# Tuning a nanobody against a CRISPR-associated protein

The target is a bacterial CRISPR-associated protein, or possibly one domain of it: MSTYEIKLVSDNILKISFAAPAQNDQIVKDVNNQLKQMIENGELLGGELLKVNGPASLPVAMVIAHHVGHLYQAIACFDPKLAKYVVSIAHGDKYSIGDLIS

The starting binder is a 121-residue nanobody: QVQLVESGGGLVQAGGSLRLSCAASGFTLSTYNGYWYRQAPGKEREWVAAINKDGSNTRYADSVKGRFTISRDNAKNTVYLQMNSLKPEDTAVYYCNVKRFLSSGDTISYWGQGTQVTVSA

Modelled complex:
Amino acid sequence: MSTYEIKLVSDNILKISFAAPAQNDQIVKDVNNQLKQMIENGELLGGELLKVNGPASLPVAMVIAHHVGHLYQAIACFDPKLAKYVVSIAHGDKYSIGDLIS
Amino acid sequence: QVQLVESGGGLVQAGGSLRLSCAASGFTLSTYNGYWYRQAPGKEREWVAAINKDGSNTRYADSVKGRFTISRDNAKNTVYLQMNSLKPEDTAVYYCNVKRFLSSGDTISYWGQGTQVTVSA
Repeated sequence: MSTYEIKLVSDNILKISFAAPAQNDQIVKDVNNQLKQMIENGELLGGELLKVNGPASLPVAMVIAHHVGHLYQAIACFDPKLAKYVVSIAHGDKYSIGDLIS
Repeated sequence: QVQLVESGGGLVQAGGSLRLSCAASGFTLSTYNGYWYRQAPGKEREWVAAINKDGSNTRYADSVKGRFTISRDNAKNTVYLQMNSLKPEDTAVYYCNVKRFLSSGDTISYWGQGTQVTVSA
């Protein structure tokens, strides 16, 4: 039984959501294991930009960043109020932290 | 001794082609994902292409899509980058990187020393 749902769509959008009820100590273990598996099986391979869309607690967001931050040139997280992705991790010259992406 | 060695770089005219090779010694590539990066003078290193360990999934930077092809031959312990329709903007040192993600959560990563590609107008 999964406490958090993680799916990669369109090769560059990581859709995330809470699933079965649990506390964050359990949820982060589940997230850690799921991300390791997605990387191991080549589903998360890397690229220019990863868009992350969905709710996360701070501990979950930190585990996600730990796993994907070195695989992609940039990571952008969806902000529902702005209705845009906010670049939160950036390497290289193409994206800067704080950039808004549709 | 663990080593990755890039080869195949050189000087080529715009519109030309080059094929880069990344040969591993001292370890087996079949459990590693393969990556190409490049770094032009005064710029940060940029990701170019990725291939998963069995070759079934590939990804490309927008700037090279349709012109570059990443491939691998696990029997020869080698990752390749075929570069077609080269532009002066492709001028850079090209680096091979391989990564293996262990079930323990650890990552093993190796980098080559780079090979120069120069595309003249």

The site centers on a target loop running from G42 to E48, with hydrophobic L45 in the middle. Around it lie the target's helical residues K36, I39, E40, H70 and L71, and its loop residues D11, Q73, G92 and D93. The nanobody meets this surface with its framework and all three binding loops, CDR1 to CDR3.

Numbering is sequential along each chain, with no antibody scheme, and residues belong to the binder unless marked as the target's. Each step mutates the working design, meaning the best one so far. All structures and outcomes here are computed predictions, untested by experiment.

## Step 1: K99→L

K99, in CDR3, grazes target H70. As far as binding goes, K99→L is predicted to be detrimental, and it is dropped. Leucine only brushes target L71, which may be too little to make up for losing a positive charge.

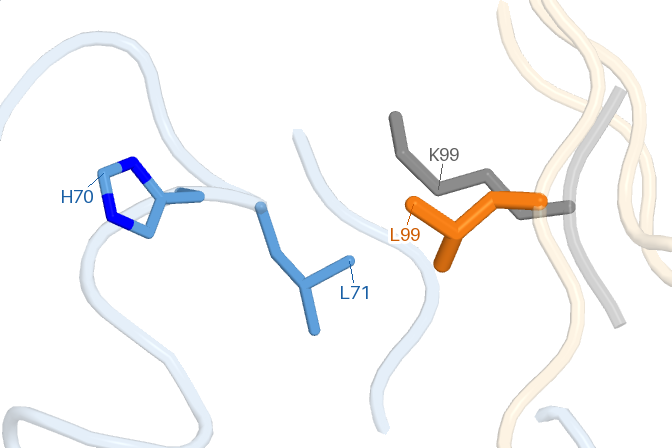
K99→L beside target H70 and L71, with the old side chain in gray, the new one in orange and target residues in blue. Only one of the repeated predictions is pictured each time, with dashes for its possible hydrogen bonds; the discussion ignores those that don't recur across predictions.

## Step 2: I51→F and K99→H

I51, in CDR2, lightly touches target L45, as K99 does target H70. After these mutations, the binder is expected to hold on far more loosely than the working design, so neither stays. The variant cannot be placed reliably on the target. Added bulk at 51 or lost charge at 99 could be responsible.

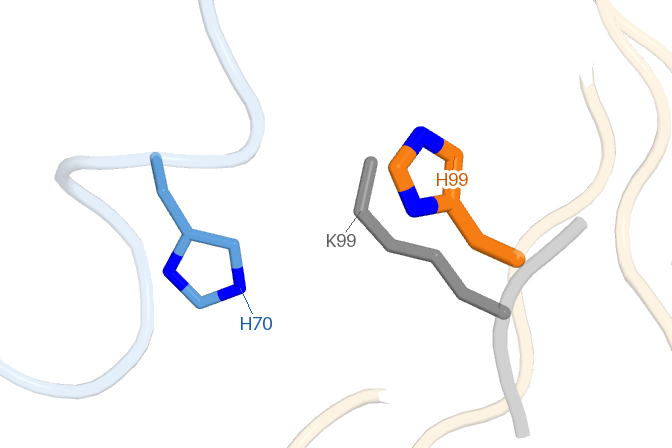
K99→H next to target H70.

## Step 3: K99→S and S104→Y

Both CDR3 residues make glancing contacts, K99 with target H70 and S104 with target K36. The prediction is that this pair greatly weakens binding, and it is discarded. No dependable pose emerges. Charge loss at 99 is again a suspect, though tyrosine may also crowd the target helix.

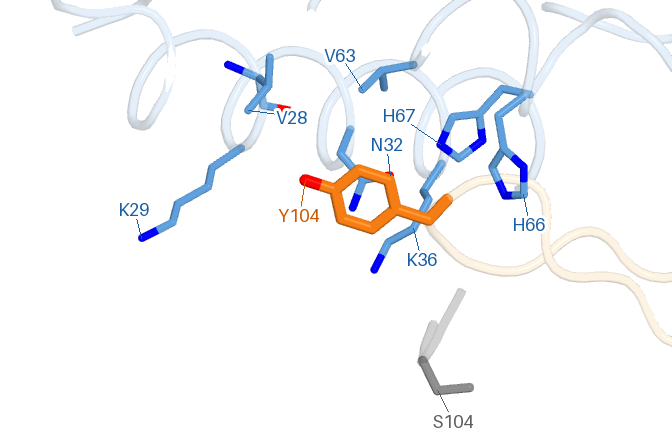
S104→Y, laid onto the earlier design's pose, among target residues including K29, N32, K36 and H67.

## Step 4: L29→I

L29, in CDR1, has no lasting contact with the target. With L29→I, the predicted binding is about on par with the working design's, so leucine stays. Isoleucine makes no lasting contact either, which probably explains the tie. Elsewhere, R59 gains contact with target L45 while E44 loses its contact with target G92.

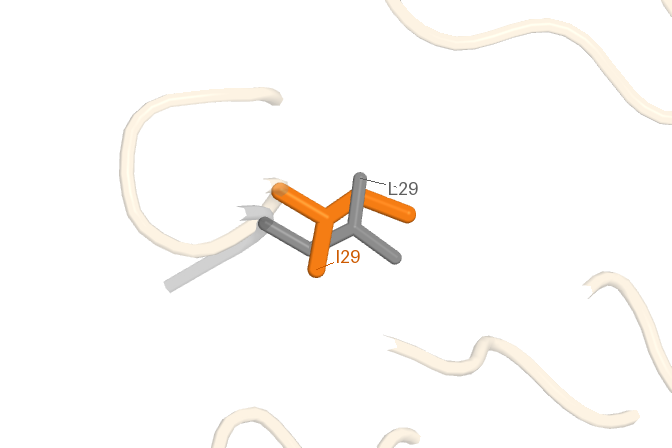
L29→I, with no target residue near enough to draw.

## Step 5: R59→H and F101→L

R59, in CDR2, forms a salt bridge with target D11, while F101, in CDR3, rests against target I39 and L71. The binder with both mutations is expected to bind less avidly than the working design, and it is set aside. Its contacts are uncertain. Histidine is shorter than arginine and mostly neutral, and leucine is smaller than phenylalanine, so either could cost contact.

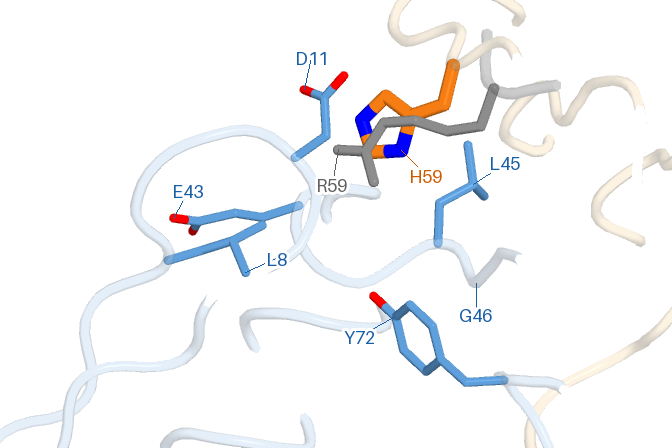
R59→H with nearby target residues, including D11, E43 and L45.

## Step 6: N52→D and R59→K

N52, in CDR2, lies against target L45, and R59 pairs with target D11. For binding, the combination is computed to be detrimental, so it is not kept. There is no trustworthy pose to inspect. Lysine keeps the charge but may lack arginine's reach, or aspartate may sit poorly beside a hydrophobic leucine.

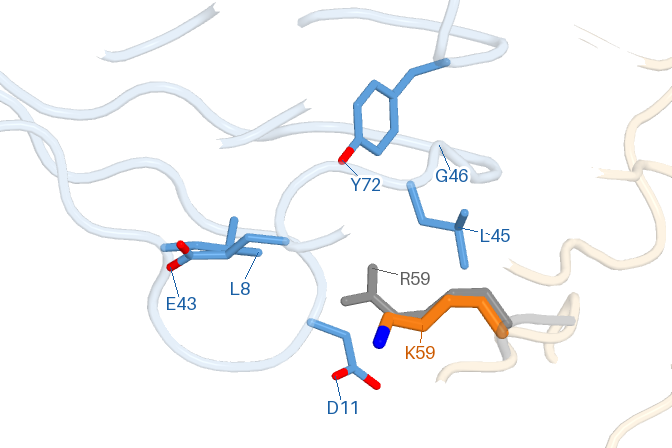
R59→K amid target L8, D11, E43, L45, G46 and Y72.

## Step 7: R59→W and S103→P

R59 bridges to target D11, and S103, in CDR3, has a backbone hydrogen bond with target K36. After both mutations, the modelled hold on the target is far looser, and the working design stands. The binding geometry is unresolved. Tryptophan cannot form a salt bridge and proline restricts the backbone, so both are plausible causes.

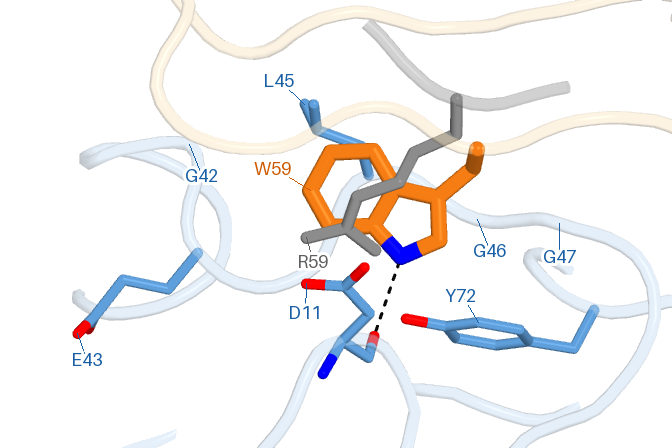
R59→W near target D11 and the loop around target L45.

## Step 8: N57→D and R59→Y

N57, in CDR2, hydrogen-bonds to the backbone of target G42 and leans on target L45, while R59 meets target D11. My expectation from the prediction is that this pair sharply weakens binding, and neither mutation survives. No clear pose results. Together they make CDR2 more negative, which may repel target D11 and E43.

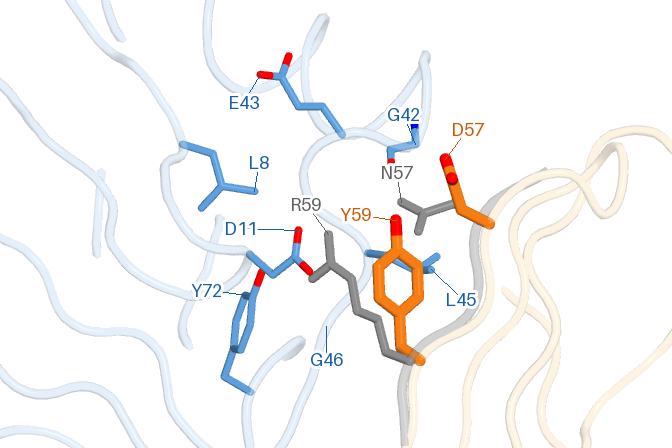
N57→D and R59→Y, overlaid on the earlier design's pose, near target D11, G42, E43 and L45.

## Step 9: Y35→F

Y35, in CDR1, hydrogen-bonds to the backbone of target L45. Y35→F gives a predicted poorer binder than the working design, so tyrosine remains. Although the new contacts are uncertain, the mutation removes only a hydroxyl group, which points to the lost hydrogen bond as the likely cause.

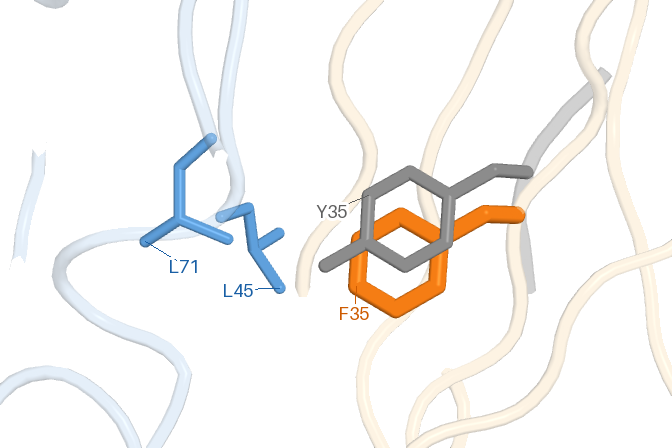
Y35→F beside target L45 and L71.

## Step 10: T58→I

T58, in CDR2, just skims target L45. The binder with T58→I is predicted to bind more avidly, and it becomes the working design. Isoleucine touches target L45 just as lightly, so the contacts do not explain the gain.

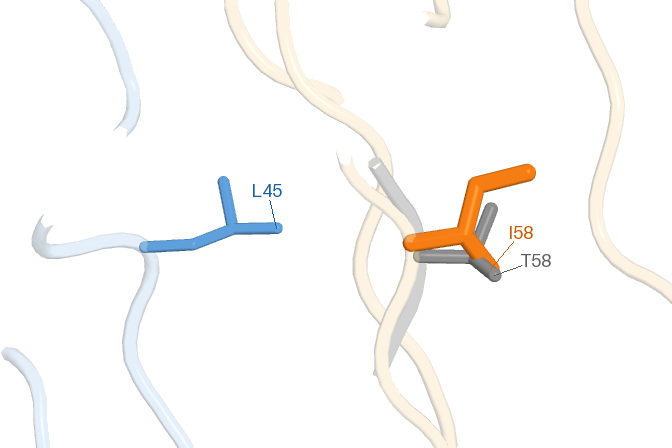
T58→I with target L45.

## Step 11: S103→R

S103 has its backbone hydrogen bond with target K36. In terms of predicted binding, S103→R is roughly neutral, and serine stays. Arginine keeps that bond and settles against target E40 in a salt bridge. The cost of ordering and partly dehydrating a long, charged side chain may cancel the benefit.

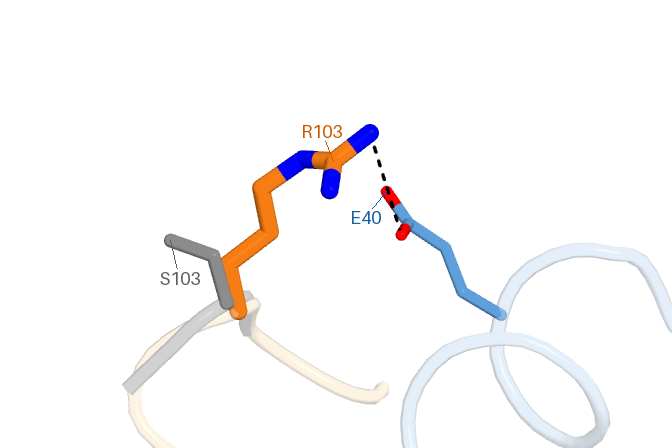
S103→R beside target E40.

## Step 12: N33→I

N33, in CDR1, sits against target L45. After N33→I, the binder is predicted to grip more loosely than the working design, and the mutation is dropped. Isoleucine still packs against target L45, so the contacts offer no clear reason. Its branched shape may fit less well.

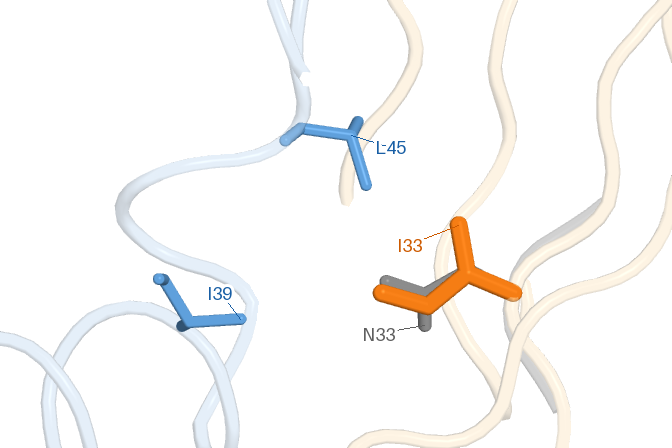
N33→I near target I39 and L45.

## Step 13: K99→R and L102→F

In the current working design, neither CDR3 residue touches the target consistently. The expectation is that this pair strengthens binding, and both mutations carry forward.

R99 now brushes target H70 and L71, and F102 grazes target E40. The backbone hydrogen bond with target K36 passes from S103 to S104, suggesting that the loop resettles. Unlike the earlier replacements at 99, arginine keeps a full positive charge, but the gain cannot be assigned to either mutation alone.

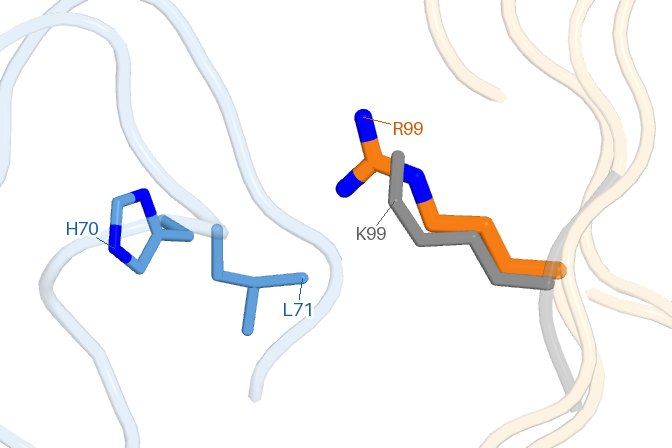
K99→R alongside target H70 and L71.

## Step 14: R59→Y and S103→D

R59 now rests on target D11 without a salt bridge, and S103 lightly touches target K36, Q37 and E40. By prediction, the binder with both mutations should bind far less avidly, so they are discarded. Its placement is unreliable. As in step 8, losing an arginine and adding an aspartate may be unfavorable near the target's acidic residues.

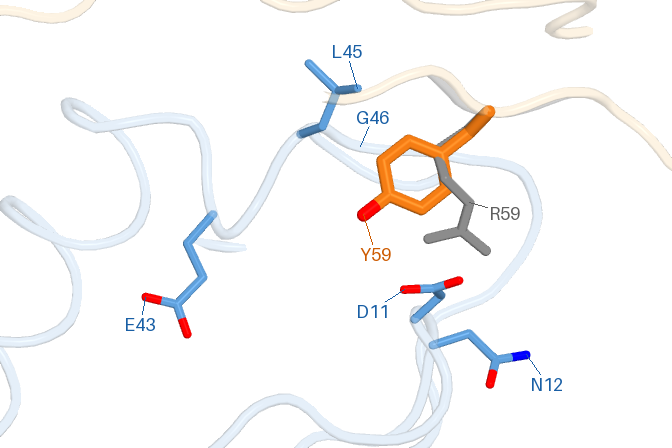
R59→Y, superimposed on the earlier design's pose, with target D11, N12, E43, L45 and G46.

## Step 15: A50→G and I51→E

In CDR2, A50 presses against target L45, while I51 scarcely reaches it. As far as modelled binding goes, the pair is beneficial, and both join the working design.

G50 and E51 each only graze target L45, but R59 now packs against it. Framework W47 gains contact with target G46 and loses it with target E48. Removing the alanine methyl may let the target loop nestle differently, though the two mutations' contributions cannot be separated.

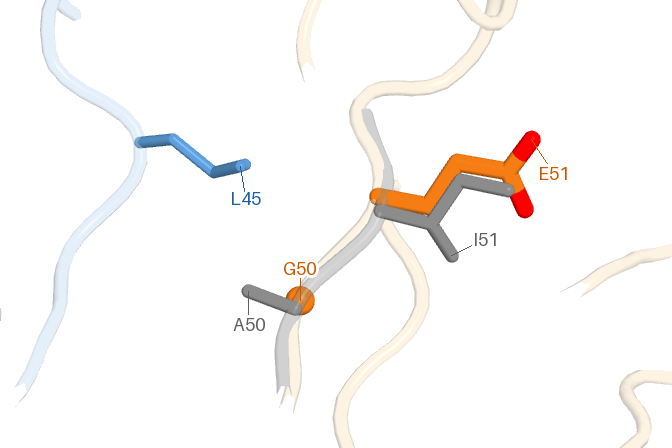
A50→G and I51→E with target L45.

## Step 16: N57→Y and S104→D

N57 now hydrogen-bonds to the backbone of target G42 and E43 and lies against target L45. S104 has the backbone bond with target K36. After these mutations, the computed hold is far looser than the working design's, and neither is kept. No convincing pose appears. Tyrosine probably cannot reproduce asparagine's hydrogen bonds, and aspartate may disturb CDR3.

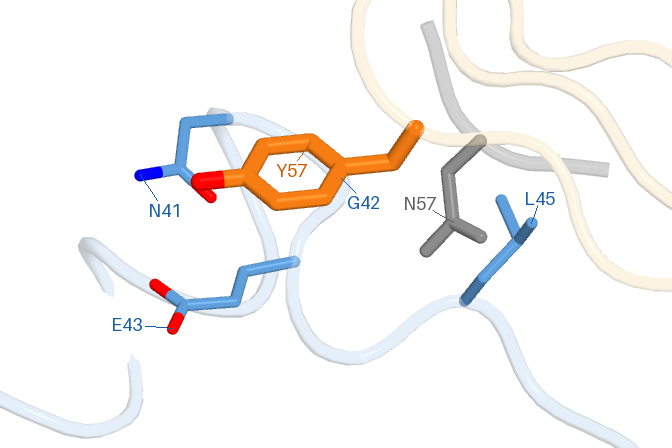
N57→Y beside target N41, G42, E43 and L45.

## The resulting design

The best design carries A50→G, I51→E, T58→I, K99→R and L102→F. It is predicted to bind far better than the start, with a confidently modelled interface.

Its sequence is: QVQLVESGGGLVQAGGSLRLSCAASGFTLSTYNGYWYRQAPGKEREWVAGENKDGSNIRYADSVKGRFTISRDNAKNTVYLQMNSLKPEDTAVYYCNVRRFFSSGDTISYWGQGTQVTVSA

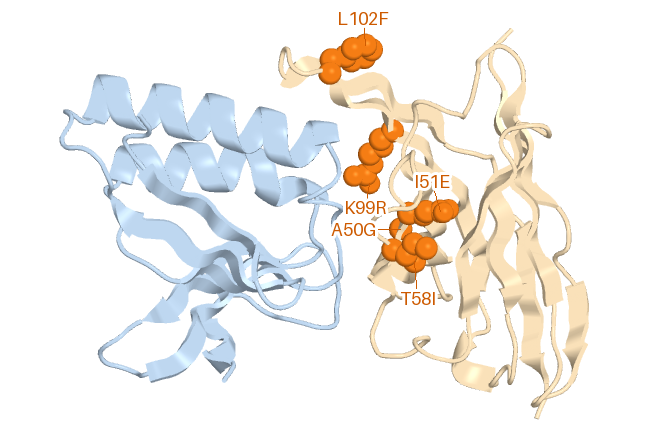
The whole final complex, with the target in pale blue, the binder in pale orange and side chains that differ from the start as orange spheres.

## What this target wants from a binder

The predictions favor surrounding target L45 while hydrogen-bonding to the backbone of its loop. N33, Y35, N57 and R59 pack around that leucine, and Y35 and N57 supply the bonds. The clearest preferences are tyrosine over phenylalanine at 35 and asparagine over isoleucine at 33. Asparagine at 57 and arginine at 59, beside target D11, also look worth keeping, although they were only replaced alongside other mutations.

In CDR3, the favored design places aromatic F101 on target I39 and L71, retains a positive side chain at 99, and links S104 to target K36 through a backbone bond. Elsewhere, K53 forms a salt bridge with target E40, and framework W47 covers target G46, G47 and Q73.

The predicted gains come mostly from positions with little direct contact: isoleucine at 58, R99 together with F102, and G50 together with E51. The predictions argue against removing the charge at 99, putting aromatics at 57 or 59, or adding aspartate at 52, 57, 103 or 104, though most of that evidence comes from paired mutations.